Client: The target is a nucleoside phosphorylase domain-containing protein from Hyphomicrobiales.

Target sequence: MITHFRPRFIVMAGICAGVEGKVNYGDVILADPTWDYQSGKRVKDKEVTSFSIAPKQISAPNIVTSRVELLRRDASVWSDIKRGWQSAPQHDLRLVVGPLASGSAVLADGQAVQDIKLQHRNLVGIEMEAYGLYDAAAYAPNPQPNAIAFKSVCDFADPDKKDSWQAYASYTSAQTVRVFFERYMHGLTARSQHS

Starting nanobody, numbered sequentially along the chain: QVQLQESGGGLVQAGDSLRLSCAASGRTLGLLTMGWFRQAPGKEREFVAASFVLDEYADSVKGRFTISRNNAKNTVYLQMNSLKPEDTAVYYCVAMSFYIIGINLDPSLFNYWGQGTQVTVSS

Predicted complex (target, then binder):
């Protein structure tokens, strides 16, 4: 018998393609907002300018973003995570909170990335799952879970760049989930049991 | 697509140990939650254990079973000690692309299922 309302979490840790110039290999993205880049309608008409219906966007929960901002500003977190990986990239590891597009296709085409940038000029990454997670949480029965998607940059979806940092990106996103729960788990989960 | 292949089942006596393995293959875009469900004859599928960043266990196996993983090989292991006849079941490897806190793990949450491996514990 459940006698207390309790906030719950649904957490995703994974990899994504980054937007070159905004993020670098291994950088961790908290999805905020996320949208399905395939749900928009795009019509080509050479005589009439077409429009896309703006896709539904879902933001990360405020309880999550406020804690993530504390992590982002703690430089020791990112230097410690980077130091834990043999042969990490030379650039500093960082966390970015920003727009992340989701879709059903694996992208290997740099033109597809440019097309998705038209949907949100501040796009920082593209992957397949964050919108589905946030959408499922938004329509769940009460008490609704807090959805969290941490996605780390493994490539830039560029056919001319074959390098992939999948192992490092998988590591950085998983370590970010670990640090987030180690620092904030009691405050997020224990409080829900008493509210 | 992710495909799961279990191994390590068999027939043992009560008190014995077994180690199950499950290798995930195929394209994956992130860290999977991997785990085990079991189904005894005539019963519903029952949660056993799952691993993501954190490990979870069913109450009936806590202290006897240990889940572990090798992320480089996309492989999860279930070390089953002090086996009882009640542990007799088909053990299914499972995976999903997210982790859930605050509710019991239901079979419908898992996108990927292995074919199952039989564990039989004789008295």
């Amino acid at each position: 018998m459940i006698t207390h309302f309790r906030p719950r979490f649904i957490v995703m840790a994974g990899i994504c393609a980054g937007v070159e110039g905004k993020v670098n290999y291994g950088d961790v993205i908290l999805a905020d907002p996320t949208w399905d880049y395939q749900s928009g309608k795009r019509v080509k008409d050479k005589e009439v300018t077409s429009f896309s219906i703006a896709p539904k966007q879902i933001s990360a929960p405020n309880i999550v973003t406020s804690r993530v901002e504390l992590l982002r500003r703690d430089a020791s977190v990112w230097s410690d995570i980077k130091r834990g990986w043999q042969s990490a990239p030379q650039h500093d590891l960082r966390l970015v909170v920003g727009p992340l597009a989701s879709g059903s296709a694996v992208l290997a085409d740099g033109q597809a990335v440019q097309d998705i940038k038209l949907q949100h000029r501040n796009l920082v990454g593209i992957e397949m799952e964050a919108y589905g997670l946030y959408d499922a949480a938004a329509y769940a029965p009460n008490p609704q879970p807090n959805a969290i998607a941490f996605k780390s940059v493994c490539d830039f979806a560029d056919p001319d760049k074959k390098d992939s940092w999948q192992a490092y990106a998988s590591y950085t996103s998983a370590q970010t989930v670990r640090v987030f729960f180690e620092r904030y788990m009691h405050g997020l989960t224990a409080r829900s049991q008493h509210s | 697509q992710v495909q799961l292949q279990e191994s390590g089942g068999g027939l043992v006596q009560a008190g014995d140990s077994l180690r199950l393995s499950c290798a995930a293959s195929g394209r994956t875009l992130g860290l999977l939650t991997m785990g085990w469900f079991r189904q005894a004859p005539g019963k519903e599928r029952e949660f056993v254990a799952a691993s993501f960043v954190l490990d979870e266990y069913a109450d009936s196996v806590k202290g006897r079973f240990t889940i572990s993983r090798n992320n480089a090989k996309n492989t999860v292991y279930l070390q089953m000690n002090s086996l009882k006849p009640e542990d007799t079941a088909v053990y299914y490897c499972v995976a999903m692309s997210f982790y859930i806190i605050g509710i019991n793990l239901d079979p419908s949450l898992f996108n990927y299922w292995g074919q199952g491996t039989q564990v039989t514990v004789s008295s």

Consultant: All structures and outcomes here are computed, not measured, so real binding may differ.

Client: What does Leu29→Ile + Asp106→Glu do in the nanobody?

Consultant: It is predicted to be neutral, so the starting design remains the template. In CDR1, Leu29 touches target Met128 and forms a backbone hydrogen bond with target Ile15; isoleucine keeps neither. The pose shifts, and binder Leu31 trades its backbone bond to target Ala13 for packing against Gly14 and Ser170, perhaps compensating. CDR3 position 106 has no stable contact either way.

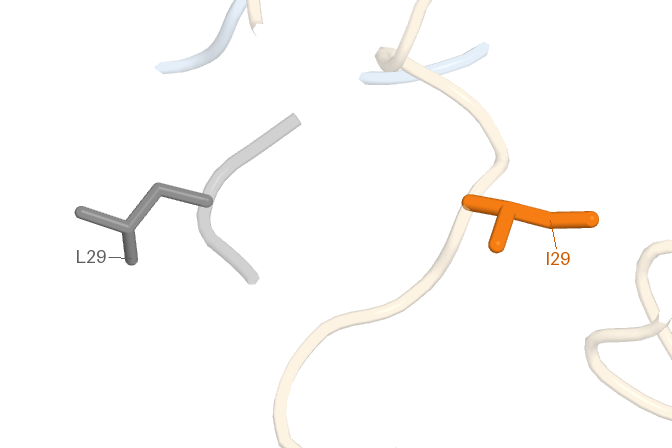
Leu29→Ile, with the old binder overlaid on the new pose: old side chain gray, new orange, and target residues blue, though none is near enough to appear here. Each close-up shows one of several predicted models, with close polar atoms joined by dashes; the discussion ignores those that don't recur across predictions.

Client: And Tyr99→Ser + Gly102→Glu, in CDR3?

Consultant: Predicted affinity is much lower. Ser99 keeps the backbone bond to target Val11, and Glu102 gains a salt bridge to target Arg8, which glycine only grazes, but the pose moves. These contacts do not explain so large a loss.

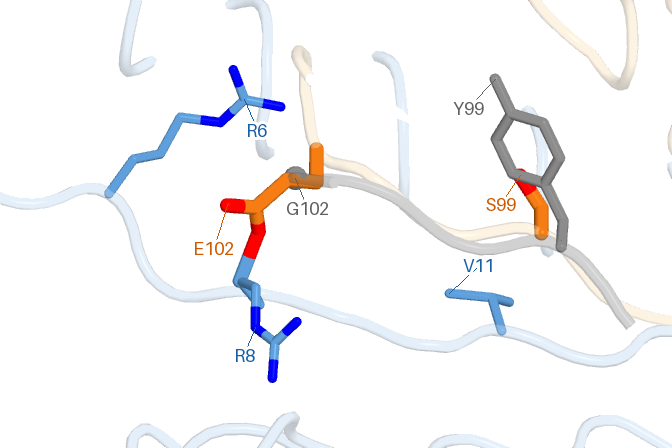
Tyr99→Ser + Gly102→Glu with target Arg6, Arg8 and Val11.

Client: How about Leu29→Trp + Phe98→Leu?

Consultant: This variant is predicted to be deleterious. Trp29 retains the contacts with target Ile15 and Met128, while Leu98 in CDR3 still meets target Ile10 and adds Met12. With no contact lost, the cause is unclear.

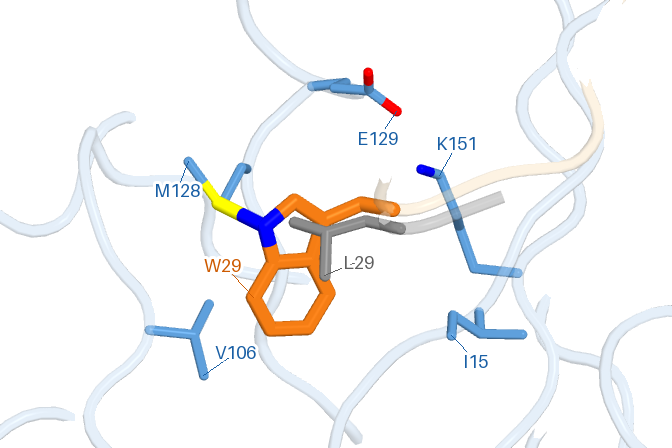
Leu29→Trp near target Ile15, Met128 and Glu129.

Client: What happens with Tyr99→Phe + Gly102→Thr?

Consultant: Predicted affinity is lower. Phe99 keeps the bond to target Val11 and reaches Phe181, while Thr102 only brushes the target. In the shifted pose, CDR1 loses its packing on target Met128 and its bond to Ala13, which may outweigh the gain.

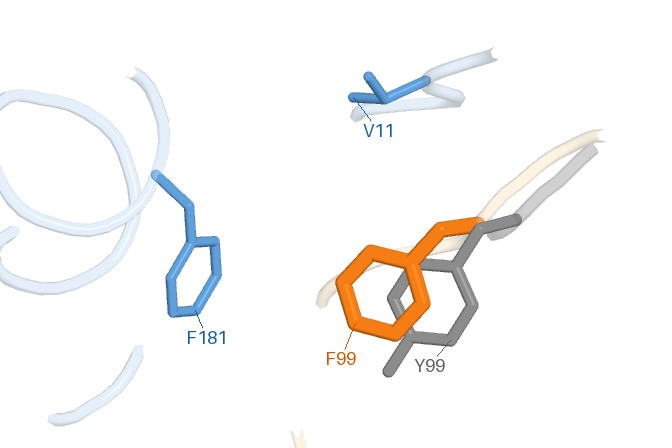
Tyr99→Phe with target Val11 and Phe181.

Client: And Tyr99→Val + Gly102→Asp?

Consultant: It is also predicted to be deleterious. The bond to target Val11 survives and Asp102 hardly meets target Arg8, but the binder moves and its Leu29 loses the bond to target Ile15. Glycine may allow a loop shape that other residues resist, though position 99 could equally be responsible.

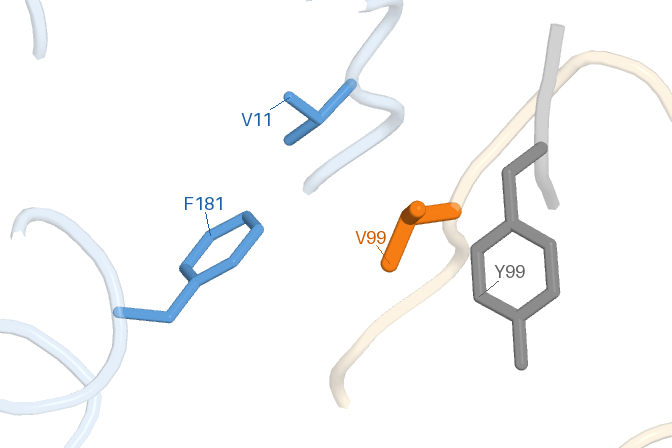
Tyr99→Val beside target Val11 and Phe181.

Client: What about Leu31→Pro + Gly102→Gln?

Consultant: Predicted affinity falls below the template's. Proline has no amide hydrogen to donate, and the backbone bond from position 31 to target Ala13 disappears. Pro31 rests against target Ala13 and Ser170, and Gln102 against target Arg8, apparently without making up for the lost bond or the lost glycine.

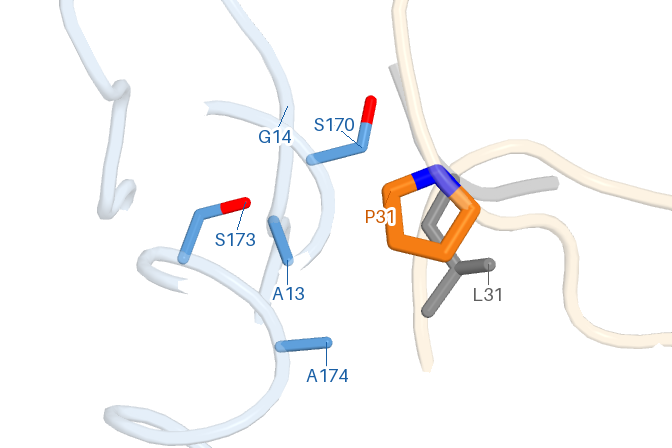
Leu31→Pro near target Ala13, Gly14 and Ser170.

Client: How does Ile100→Met + Ile101→Tyr fare?

Consultant: It is predicted to be neutral, and the template stays. In CDR3, Met100 replaces faint contacts with packing against target Pro7. Tyr101 keeps hold of target Phe9 and adds hydrogen bonds to the backbones of target Arg8 and Met185, but leaves Phe181. Gains and losses may cancel.

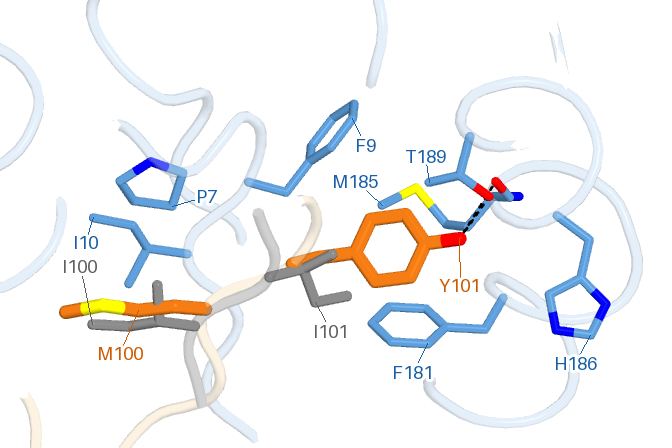
Ile100→Met + Ile101→Tyr among target Pro7, Phe9, Phe181 and Met185.

Client: And Ser97→Arg + Tyr99→Met?

Consultant: This pair is predicted to be beneficial and becomes the template. Ser97 in CDR3 scarcely reaches target Met12 and Glu129. Arginine lies against both, forms a salt bridge with Glu129 and bonds to the backbone of target Ala13, despite the nearby positive charge of target Lys151. Flexible Met99 adds packing on target Val11 to the existing backbone bond. Either substitution, or both, could supply the gain.

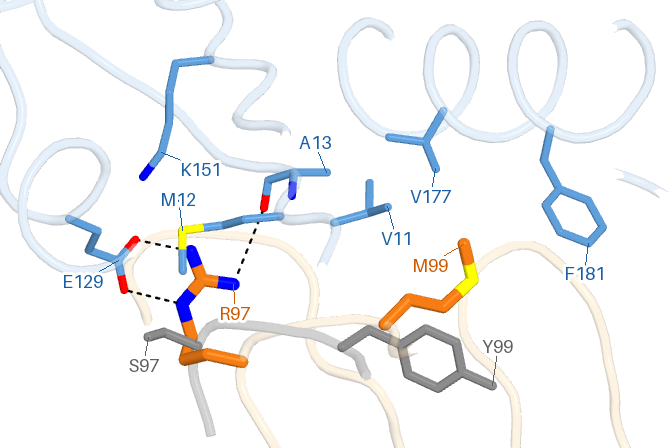
Ser97→Arg + Tyr99→Met with target Val11, Met12, Ala13, Glu129 and Lys151.

Client: What does Arg27→Lys + Val53→Leu do to that template?

Consultant: It is predicted to be strongly deleterious. Val53 in CDR2 sits against target helix residues Ala174, Val177 and Arg178; leucine exchanges Ala174 for Phe181. Lys27 loses a marginal contact with target Val106. The pose shifts, breaking binder Leu31's bond to target Ala13, possibly because the longer leucine fits poorly against the helix.

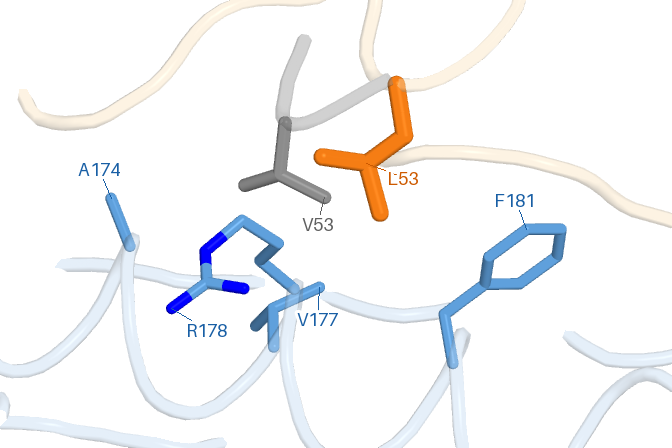
Val53→Leu with target Ala174, Val177, Arg178 and Phe181.

Client: How about Phe52→His + Met99→Ala?

Consultant: Predicted affinity is lower. In CDR2, His52 loses phenylalanine's light contacts with target Val11, Ala13 and Val177. Ala99 keeps its backbone bond to target Val11 but no longer packs there. Both substitutions remove hydrophobic surface from a nonpolar patch, a plausible reason for the drop.

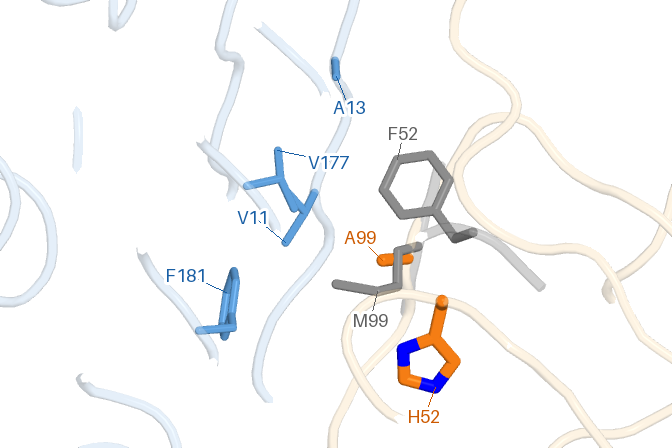
Phe52→His + Met99→Ala near target Val11, Ala13, Val177 and Phe181.

Client: And Leu29→Lys + Phe52→Met?

Consultant: Here predicted affinity is far lower. The template's Leu29 lies against target Met128 and Glu129, whereas Lys29 only skims target Ser170 and forms no salt bridge. Met52 has no lasting contact. The pose changes, and binder Leu31, Val53 and Arg97 each give up a contact, suggesting a disturbance across all the CDRs.

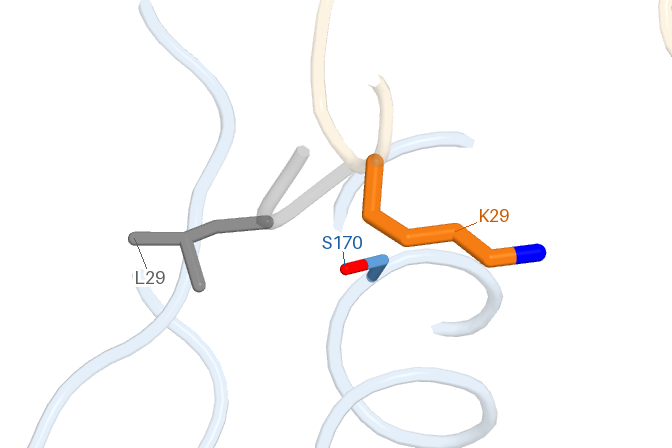
Leu29→Lys near target Ser170, with the old binder overlaid on the new pose.

Client: What comes of Val53→Phe + Arg97→Tyr?

Consultant: The variant is predicted to be strongly deleterious. Tyrosine cannot replace the salt bridge to target Glu129, and the bond to target Ala13 goes too. Phe53 keeps target Arg178 but loses Ala174 and Val177, again suggesting that position 53 has little room for bulk.

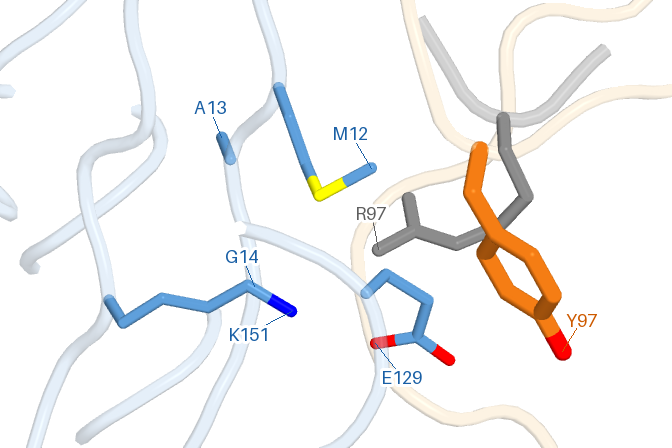
Arg97→Tyr with target Met12, Ala13, Glu129 and Lys151.

Client: And Leu54→Tyr + Arg97→Ile?

Consultant: Predicted affinity drops. Tyr54 in CDR2 meets target Phe181, as leucine does. Ile97 still touches target Met12 and Glu129 but makes neither the salt bridge nor the hydrogen bond, which suggests that arginine contributes more than packing.

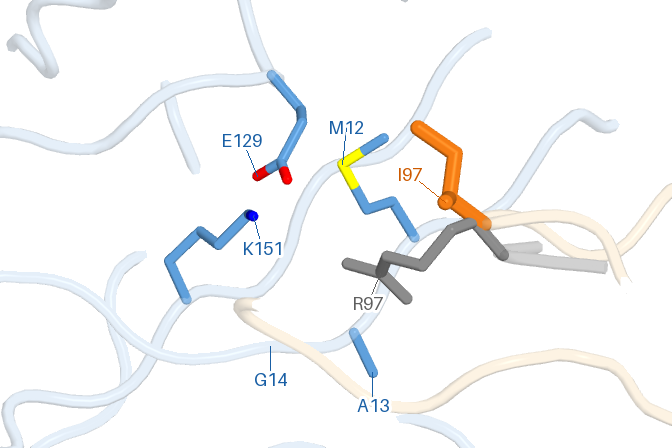
Arg97→Ile beside target Met12, Ala13, Glu129 and Lys151.

Client: What about Leu54→Ile + Phe98→Gly?

Consultant: Predicted affinity is much lower. Glycine gives up Phe98's packing on target Ile10, and Ile54 only grazes target Phe181. Binder Arg97 also loses its contacts with target Met12 and Ala13, so a side chain at 98 may help steady this stretch of CDR3.

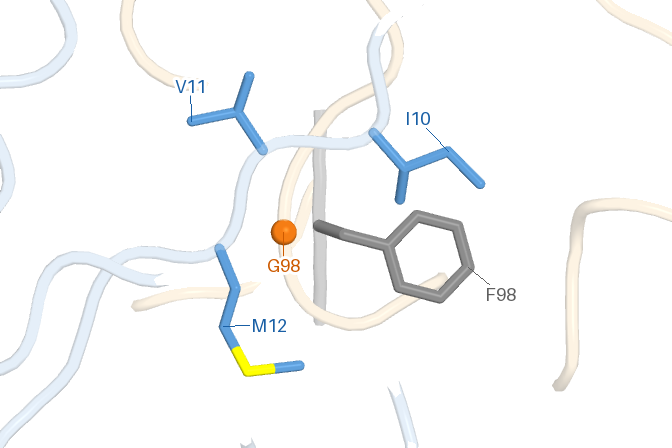
Phe98→Gly with target Ile10, Val11 and Met12.

Client: How does Ile101→Met + Asn104→Glu fare?

Consultant: It is predicted to be deleterious. Met101 keeps target Phe9 and Phe181 but loses the backbone bond to target Arg8 that isoleucine makes in this template. Glu104 loses a faint contact with target Arg191. Beta-branched isoleucine may support an extended backbone better than methionine, though the earlier neutral variant with tyrosine suggests that branching is not essential.

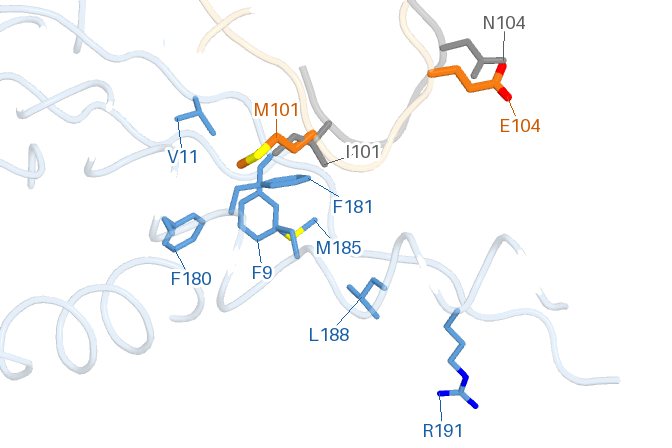
Ile101→Met + Asn104→Glu near target Phe9, Phe181 and Arg191.

Client: And Gly30→Ile + Phe98→Val?

Consultant: Predicted affinity is higher, making this the new template. Gly30 hardly reaches target Ala13 and Gly14, whereas Ile30 rests on target Ser170. Val98 keeps target Ile10 and adds Met12. As the pose shifts, binder Leu31 swaps its backbone bond for packing against target Ala13, Gly14 and Ser170. Added CDR1 packing and valine's preference for strands may both help, but their effects cannot be separated.

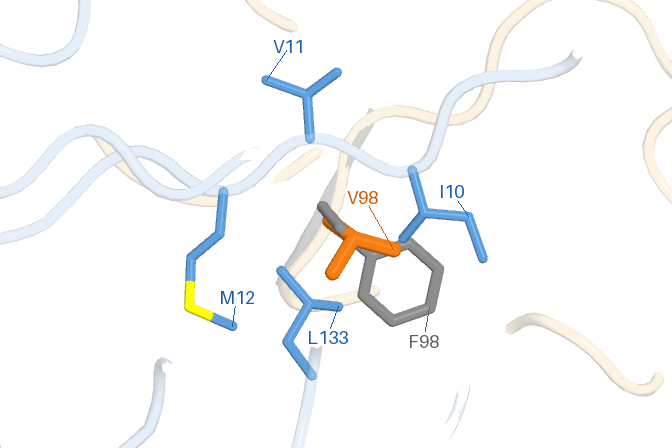
Phe98→Val with target Ile10, Val11, Met12 and Leu133.

Client: Which design is best overall?

Consultant: The one carrying Gly30→Ile + Ser97→Arg + Phe98→Val + Tyr99→Met. Its predicted affinity is far higher than the starting design's, and its interface is modelled with confidence.

Final sequence: QVQLQESGGGLVQAGDSLRLSCAASGRTLILLTMGWFRQAPGKEREFVAASFVLDEYADSVKGRFTISRNNAKNTVYLQMNSLKPEDTAVYYCVAMRVMIIGINLDPSLFNYWGQGTQVTVSS

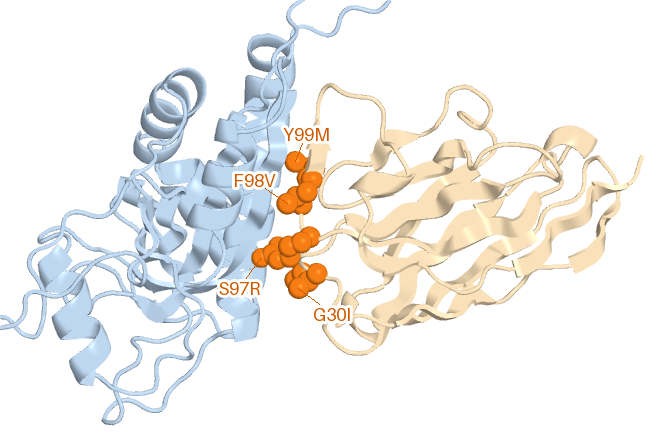
The final complex, with the target pale blue, the binder pale orange and side chains that differ from the start as orange spheres.

Client: So what does this target want from a binder?

Consultant: The predictions favor a CDR3 running along the target strand from Phe9 to Ala13, with backbone bonds from binder positions 99 and 101. Hydrophobic side chains suit this stretch: Val98 against target Ile10 and Met12, Met99 against target Val11, Val177 and Phe181, and Ile101 against target Phe9 and Phe181. At 97 they favor a long, positive arginine reaching target Glu129. Nonpolar binder residues Ile30, Leu31, Phe52, a compact Val53 and Leu54 cover the target helix from Ser170 to Phe181.

They disfavor variants that enlarge binder Val53, replace Arg97, Phe52 or Gly102, or leave very small residues at 98 or 99. Each of these warnings rests on paired substitutions, so blame is tentative. An added contact, even a salt bridge, does not guarantee higher predicted affinity.